The cyclic nucleotide-binding domain-containing protein from Rotaria sp. Silwood2 poses a mixed chemical problem. Its site intersperses nonpolar side chains with charges and loop backbone, so a binder must cover greasy surface while finding partners for the polar groups it buries. Every structure and binding effect described here is computed, not measured.

Target sequence: MAATTNREELSSTVTHEQKSLLLKHVDIFKHLSEVERDMIAARFKSIIIDKDEVIFENDDNVNHFFVISKGNVLASKQCGTSRVETKELSRGNYFGGPPVYYSTKAQGTIRATTTTICLHMDKKTFNETILPVLKAAEAISLAYHEFISSI

Starting 68-residue minibinder: VPVDDMTPEERRRAKAELRAKAQAFLDILRAAGQTEEAKRPRVYARLELAQYDDWSFVYNAEDADELR

Predicted starting complex, target first:
Amino acid sequence: MAATTNREELSSTVTHEQKSLLLKHVDIFKHLSEVERDMIAARFKSIIIDKDEVIFENDDNVNHFFVISKGNVLASKQCGTSRVETKELSRGNYFGGPPVYYSTKAQGTIRATTTTICLHMDKKTFNETILPVLKAAEAISLAYHEFISSI
Amino acid sequence: VPVDDMTPEERRRAKAELRAKAQAFLDILRAAGQTEEAKRPRVYARLELAQYDDWSFVYNAEDADELR
Repeated sequence: MAATTNREELSSTVTHEQKSLLLKHVDIFKHLSEVERDMIAARFKSIIIDKDEVIFENDDNVNHFFVISKGNVLASKQCGTSRVETKELSRGNYFGGPPVYYSTKAQGTIRATTTTICLHMDKKTFNETILPVLKAAEAISLAYHEFISSI
Repeated sequence: VPVDDMTPEERRRAKAELRAKAQAFLDILRAAGQTEEAKRPRVYARLELAQYDDWSFVYNAEDADELR
């Protein structure tokens, strides 16, 4: 019973208001207007990830952008022959990278260390919703993009 | 050109070029006293720079290379 509610029914358990509030804690969204964050929040779905569940393994396709609403996730990757680097992520952190600019393959492992709730969206939705807002939110952001592209 | 198709040398060069351009733009804003207005461009730049890192699939702007 609990397994059948993880993906579809639980998309309604994080309310729109809760999604918008979370986005105020996310550094790439916290400077947007409330209207912009509300528009973005409407496009996120939610998912429960069980403790110890592996979200990405090395070489997995990375097709989704995730923002952690609750819980803890450990990211790890091999660096050289003898070193494993780790990063612990929690509420307000995100992974899956910016979909426009990241590799299509995971470069390490991401695992939930507690029961974790994430907001998520696919690459298409990110490119249609988040990227235009980030690029066009203010004249200075647009000028930045044109400046980088002009040379 | 997808980052996956770059050699390590090409990747380093592309990252350095983008960082220099991004920093030049931020310097213009700082010289104009536009500190608040620089916050979003700084985030955009950090996201773009992250595509060239080995940790590109796990990104947090606070963990990215420093831009002034």

Each candidate is compared with the reference, the best design so far. Residues belong to the binder unless marked as the target's.

Our model estimates that V43A with F57G diminishes binding. In the reference, second-helix V43 rests against target I28, while loop residue F57 contacts target A106, Q107 and I110 and pairs backbones with target G96. Both substitutions remove nonpolar surface, but the candidate cannot be placed reliably, and neither can be blamed alone.

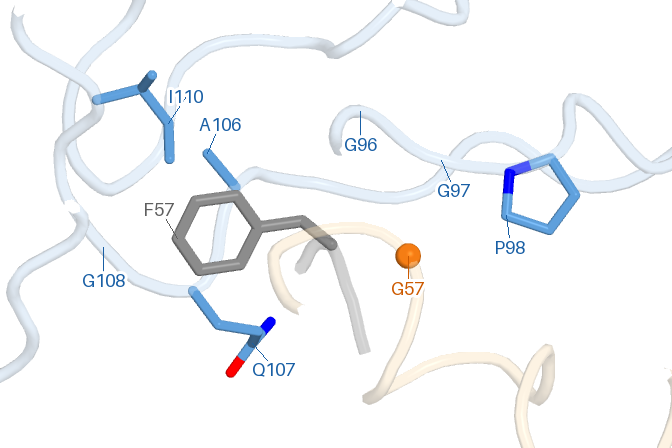
F57G near target G96, Q107 and I110, with the old side chain gray, the new one orange and target residues blue. In every panel, a dashed line is a polar contact in that particular model; the description keeps to bonds found in a majority of the models.

Due to F25G, S56Y and Y59F, the predicted interaction is undermined. First-helix F25 covers target I140, A143 and Y144. In the loop, S56 hydrogen-bonds to target Q107 and Y59 lies against target Y94. The new arrangement is uncertain, though glycine plausibly costs both aromatic packing and helix stability.

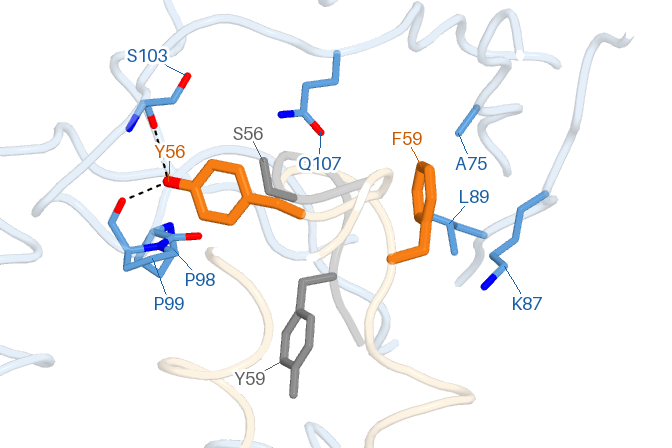
S56Y and Y59F with target K87, L89, P98 and Q107.

R40E with V58F may render the binder less potent than the reference. Second-helix R40 touches target L32 and forms a salt bridge with target E36, which glutamate would likely repel. Phenylalanine could also crowd the space that loop residue V58 fills among target A75, L89 and I110. Without a dependable pose, both remain inferences.

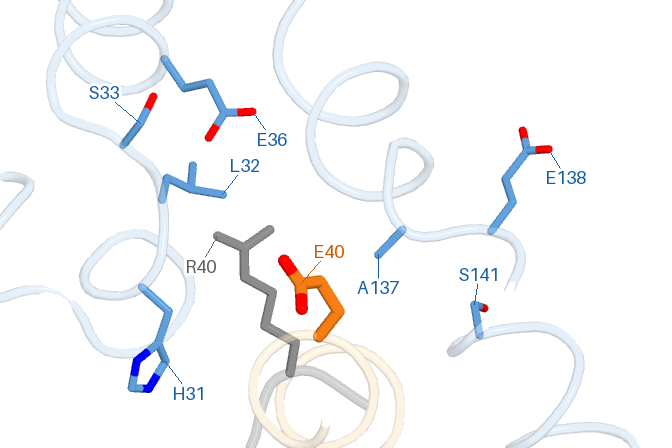
R40E with target H31, L32 and E36.

Note on Q34D, K39G and N60T: predicted binding goes down. Loop residue Q34 has no steady partner, N60 only grazes target D27, N93 and Y94, and helical K39 leans on target H31. No trustworthy complex emerges, and these modest contacts do little to explain the loss.

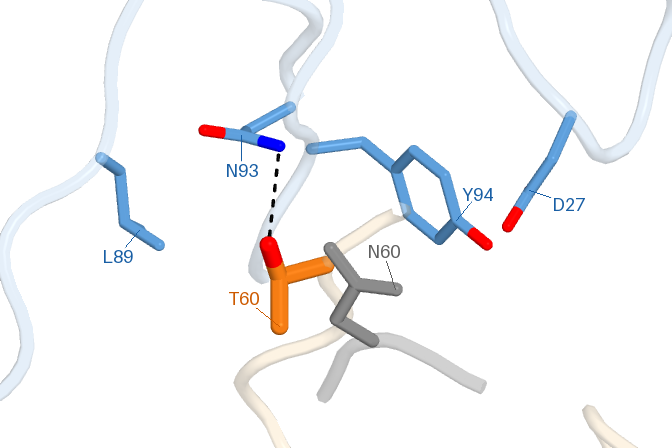
N60T with target D27, L89, N93 and Y94.

The computed binding call for K21H, A45E and L47K is a loss. First-helix K21 contacts target I148, A45 has no steady partner, and second-helix L47 sits against target I28 and P98. Placing a charge on that nonpolar patch may be costly, although the candidate's position is unresolved.

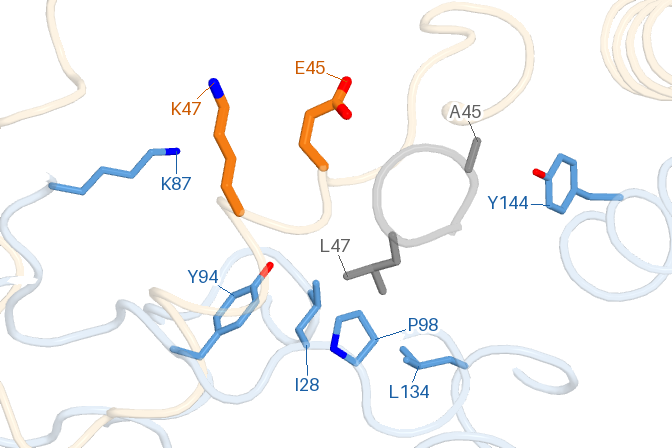
L47K and A45E overlaid on the reference pose, with target I28, P98, L134 and Y144.

Our model estimates that A45L, Q51W and Y59D leave binding about unchanged. L45 still finds no lasting partner. At second-helix position 51, tryptophan extends glutamine's contact with target Y101 across target P98, P99 and V100. D59 adds hydrogen bonds to target N93 and Y94. The extra contacts bring no clear advantage, so the reference stays.

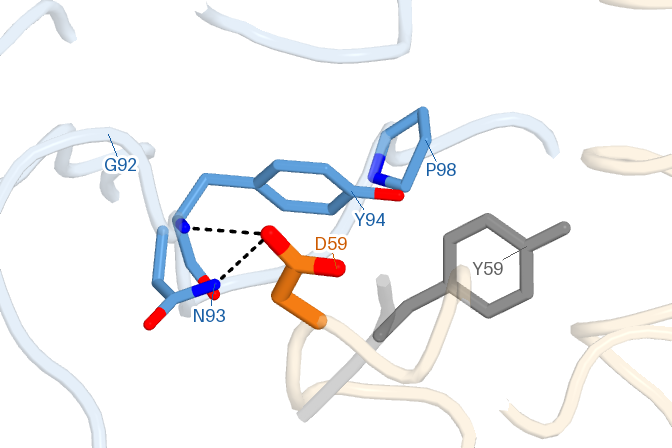
Y59D with target G92, N93 and Y94.

Due to A24L, E37L and K39E, the predicted interaction is essentially undisturbed. Two helical positions without steady partners now reach the target: L24 meets target F147, and L37 brushes target I140. E39 keeps lysine's contact with target H31 and adds a hydrogen bond, suggesting that positive charge is dispensable here. None is carried forward.

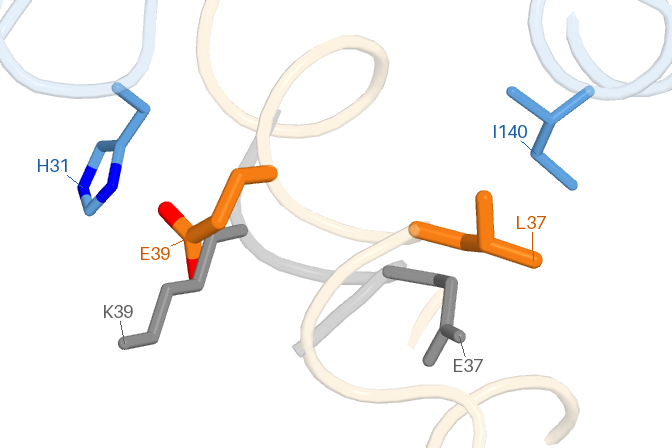
K39E and E37L with target H31 and I140.

A24G with Y44F may leave the binder about as potent as the reference. G24 only skims target F147. Second-helix F44 retains tyrosine's contacts with target L134, K135 and S141 and adds target Y144 and H145. The hydroxyl seems to contribute little, and the starting design remains the reference.

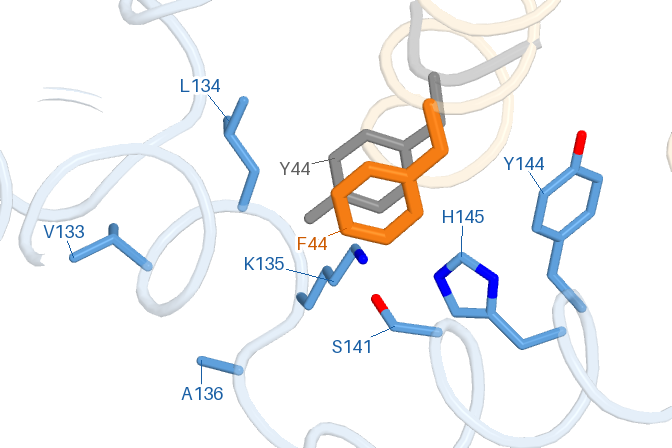
Y44F with target L134, K135, S141, Y144 and H145.

Note on L18N, K21M and R40N: predicted binding goes down sharply. In the first helix, L18 grazes target Y144 and K21 meets target I148. Short, neutral asparagine cannot reproduce R40's salt bridge with target E36. That fits the earlier R40E result, but neither candidate isolates position 40, and this one also lacks a credible pose.

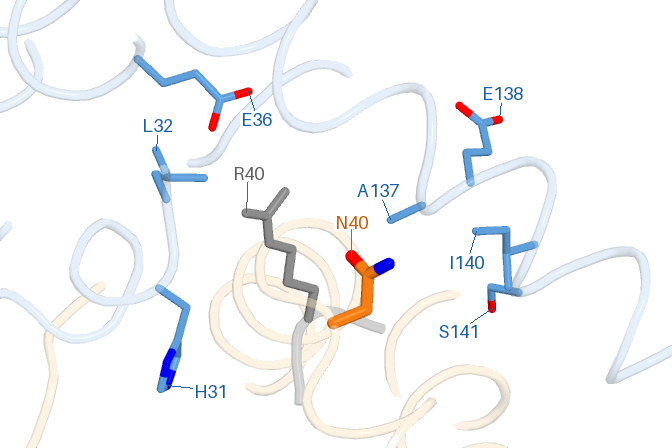
R40N with target H31, L32 and E36.

The computed binding call for W55H with E62K is a loss. Loop residue W55 spreads across target strand residues A75, S76, K77, E85 and K87 and hydrogen-bonds to that glutamate, whereas E62 has no steady partner. Histidine's smaller ring is the likelier cause, though the complex is too uncertain to show it.

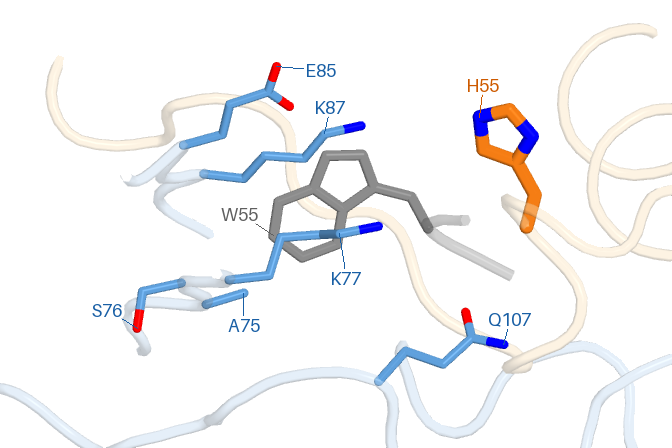
W55H overlaid on the reference pose, with target A75, K77, E85 and K87.

Our model estimates that P41I with S56P boosts binding greatly. At second-helix position 41, proline touches target I140, while isoleucine also reaches target A136 and Y144, plausibly filling the nonpolar surface better. P56 gives up serine's hydrogen bonds to target Q107 but rests against it, and its backbone bonds to target Y101. Proline may also stiffen the loop.

Elsewhere, K21 and E37 gain hydrogen bonds to the backbone of target I148 and A137, respectively, while V58 leaves target A75. The substitutions share the credit, and this candidate becomes the reference.

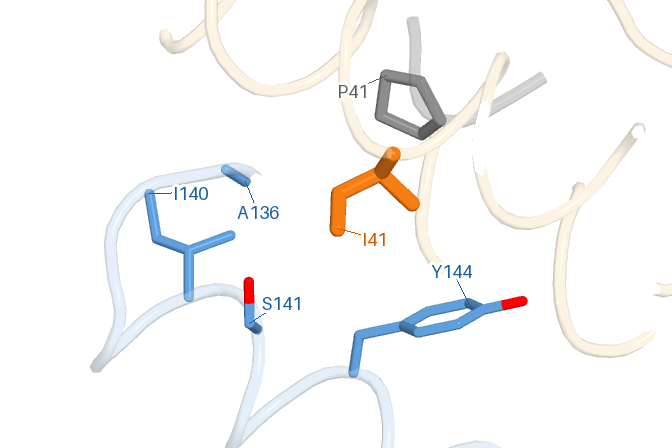
P41I with target A136, I140 and Y144.

Due to D4E and E48N, the predicted interaction is undermined. Loop position 4 loses its faint contact with target S103. Second-helix position 48 goes from brushing target V100 and Y144 to brushing target Y101, Y144 and I148, and K39 leaves target H31. Such marginal changes offer no clear explanation.

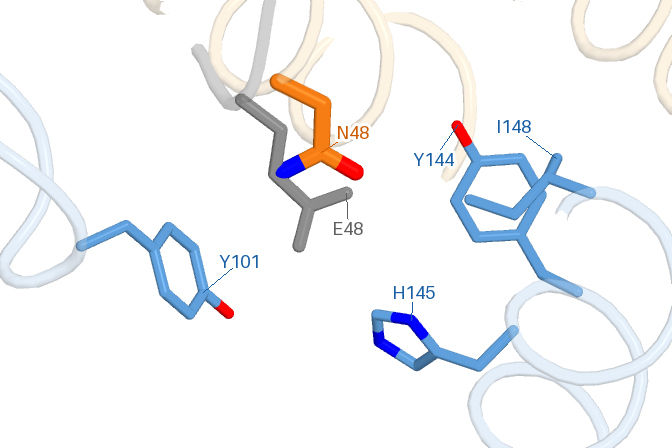
E48N with target Y101, Y144, H145 and I148.

E37A, Y44K and L47N may render the binder less potent than the reference. A37 keeps target I140 but loses target A136 and the hydrogen bond to target A137. K44 retains target Y144 and adds target H145. N47 trades nonpolar packing on target I28 and P98 for contact with target Y101 and a hydrogen bond to target Y102, perhaps a poor exchange.

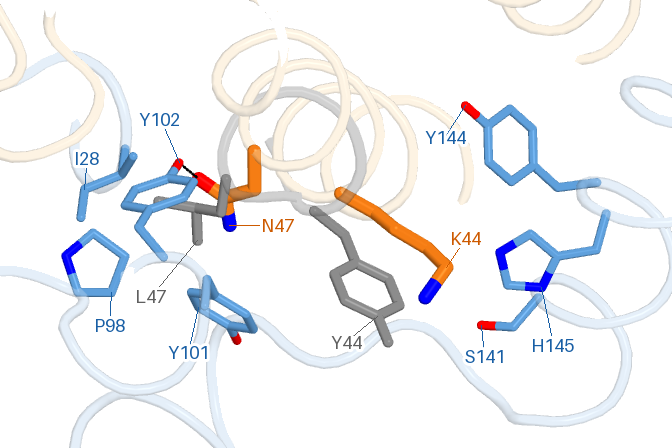
L47N and Y44K with target I28, P98, Y102, Y144 and H145.

Note on I41W and Q51W: predicted binding goes down steeply. In the reference, I41 fits among target A136, I140 and Y144, and Q51 touches target Y102. The candidate has no reliable placement. Since Q51W was tolerated earlier, excess bulk at 41 is the stronger suspect, although the background differs.

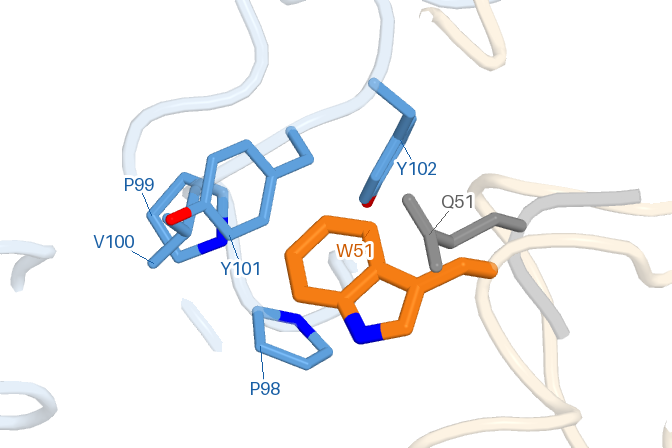
Q51W with target P98, V100, Y101 and Y102.

The computed binding call for A22I, A24P and E37D is a large loss. I22 firms up alanine's weak contacts with target Y144 and I148, but P24 loses target F147 and probably distorts the first helix. K21's hydrogen bond to target I148 and K39's contact with target H31 also disappear. Like alanine, the shorter D37 keeps target I140 but misses target A136 and A137, suggesting that reach matters.

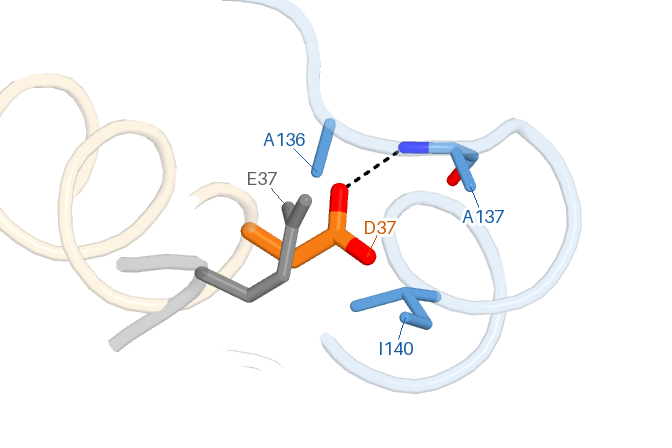
E37D with target A136, A137 and I140.

Our model estimates that K39E, Y44E and F57G boost binding greatly. E39 has only a slight contact left with target H31. E44 exchanges tyrosine's packing on target Y144 for contact with target K135 and hydrogen bonds to target S141 and the backbone of target A136. A carboxylate plausibly suits these donors and the nearby lysine. G57 sheds the ring's packing but preserves backbone bonds to target G96 and G97.

R40 also gains target H31 and a bond to the backbone of target K135, while A22 settles against target Y144. No substitution is isolated, but the earlier loss with F57G may have reflected V43A or the different background. All three enter the new reference.

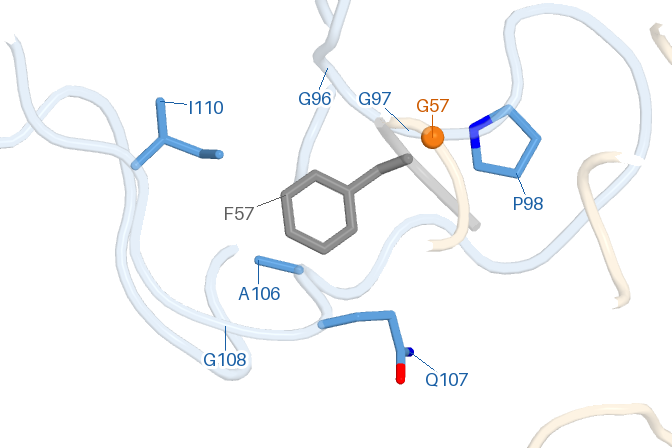
F57G with target G96, G97, A106, Q107 and I110.

Due to E39A, L47N and E48Q, the predicted interaction is undermined. A39 sits more firmly on target H31, but N47 abandons target I28, again suggesting that leucine suits this spot. Q48 keeps the hydrogen bond to target Y144 while losing glutamate's bond to target H145 and contact with target Y101. E44 picks up target Y144 and H145, but R40 and R42 lose their bonds to the backbone of target K135 and D27, respectively.

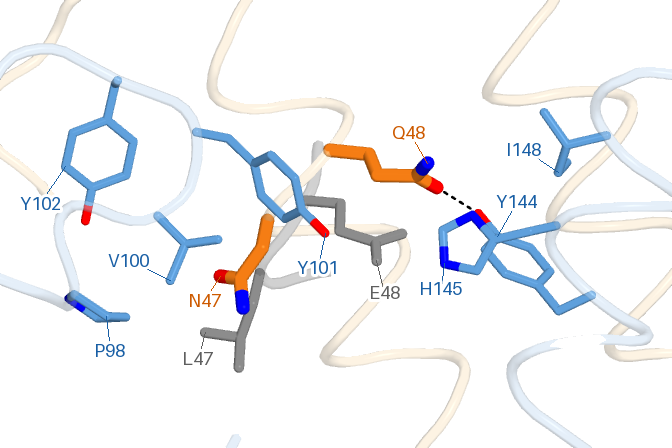
E48Q and L47N with target P98, Y101, Y144 and H145.

The best design overall carries K39E, P41I, Y44E, S56P and F57G. Its modelled interface is confident, and it is predicted to bind far better than the start.

Final sequence: VPVDDMTPEERRRAKAELRAKAQAFLDILRAAGQTEEAERIRVEARLELAQYDDWPGVYNAEDADELR

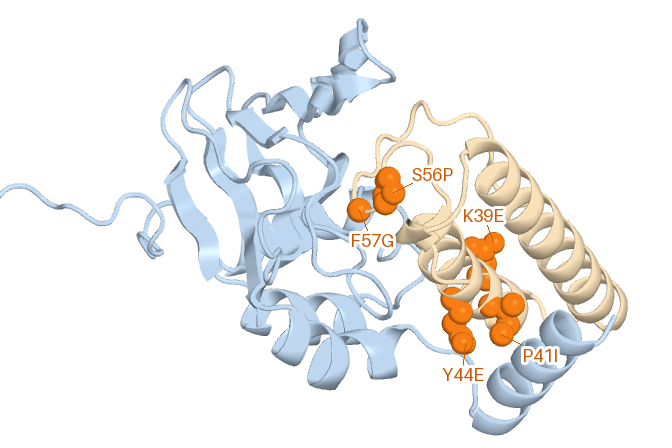
The final complex, with the target pale blue, the binder pale orange and side chains that differ from the start as orange spheres.

The predictions favor nonpolar helical surfaces: F25 against target A143, Y144 and F147, a medium-sized I41 beside target I140, and V43 and L47 on target I28. Around these they favor long polar side chains: E37 reaching target A137, R40 pairing with target E36, E44 bonding to target A136 and S141, and E48 meeting target Y144 and H145. In the loop, they favor the broad ring of W55 on the target's strands, proline at 56, and backbone pairing from positions 57 and 59 to target G96, G97 and Y94, with no ring required at 57.

They disfavor losing the arginine at 40, polar residues at 47, tryptophan at 41, proline within the first helix, and smaller side chains at 25, 37, 43 or 55. Because every substitution was tested alongside others, these single-position preferences remain inferences.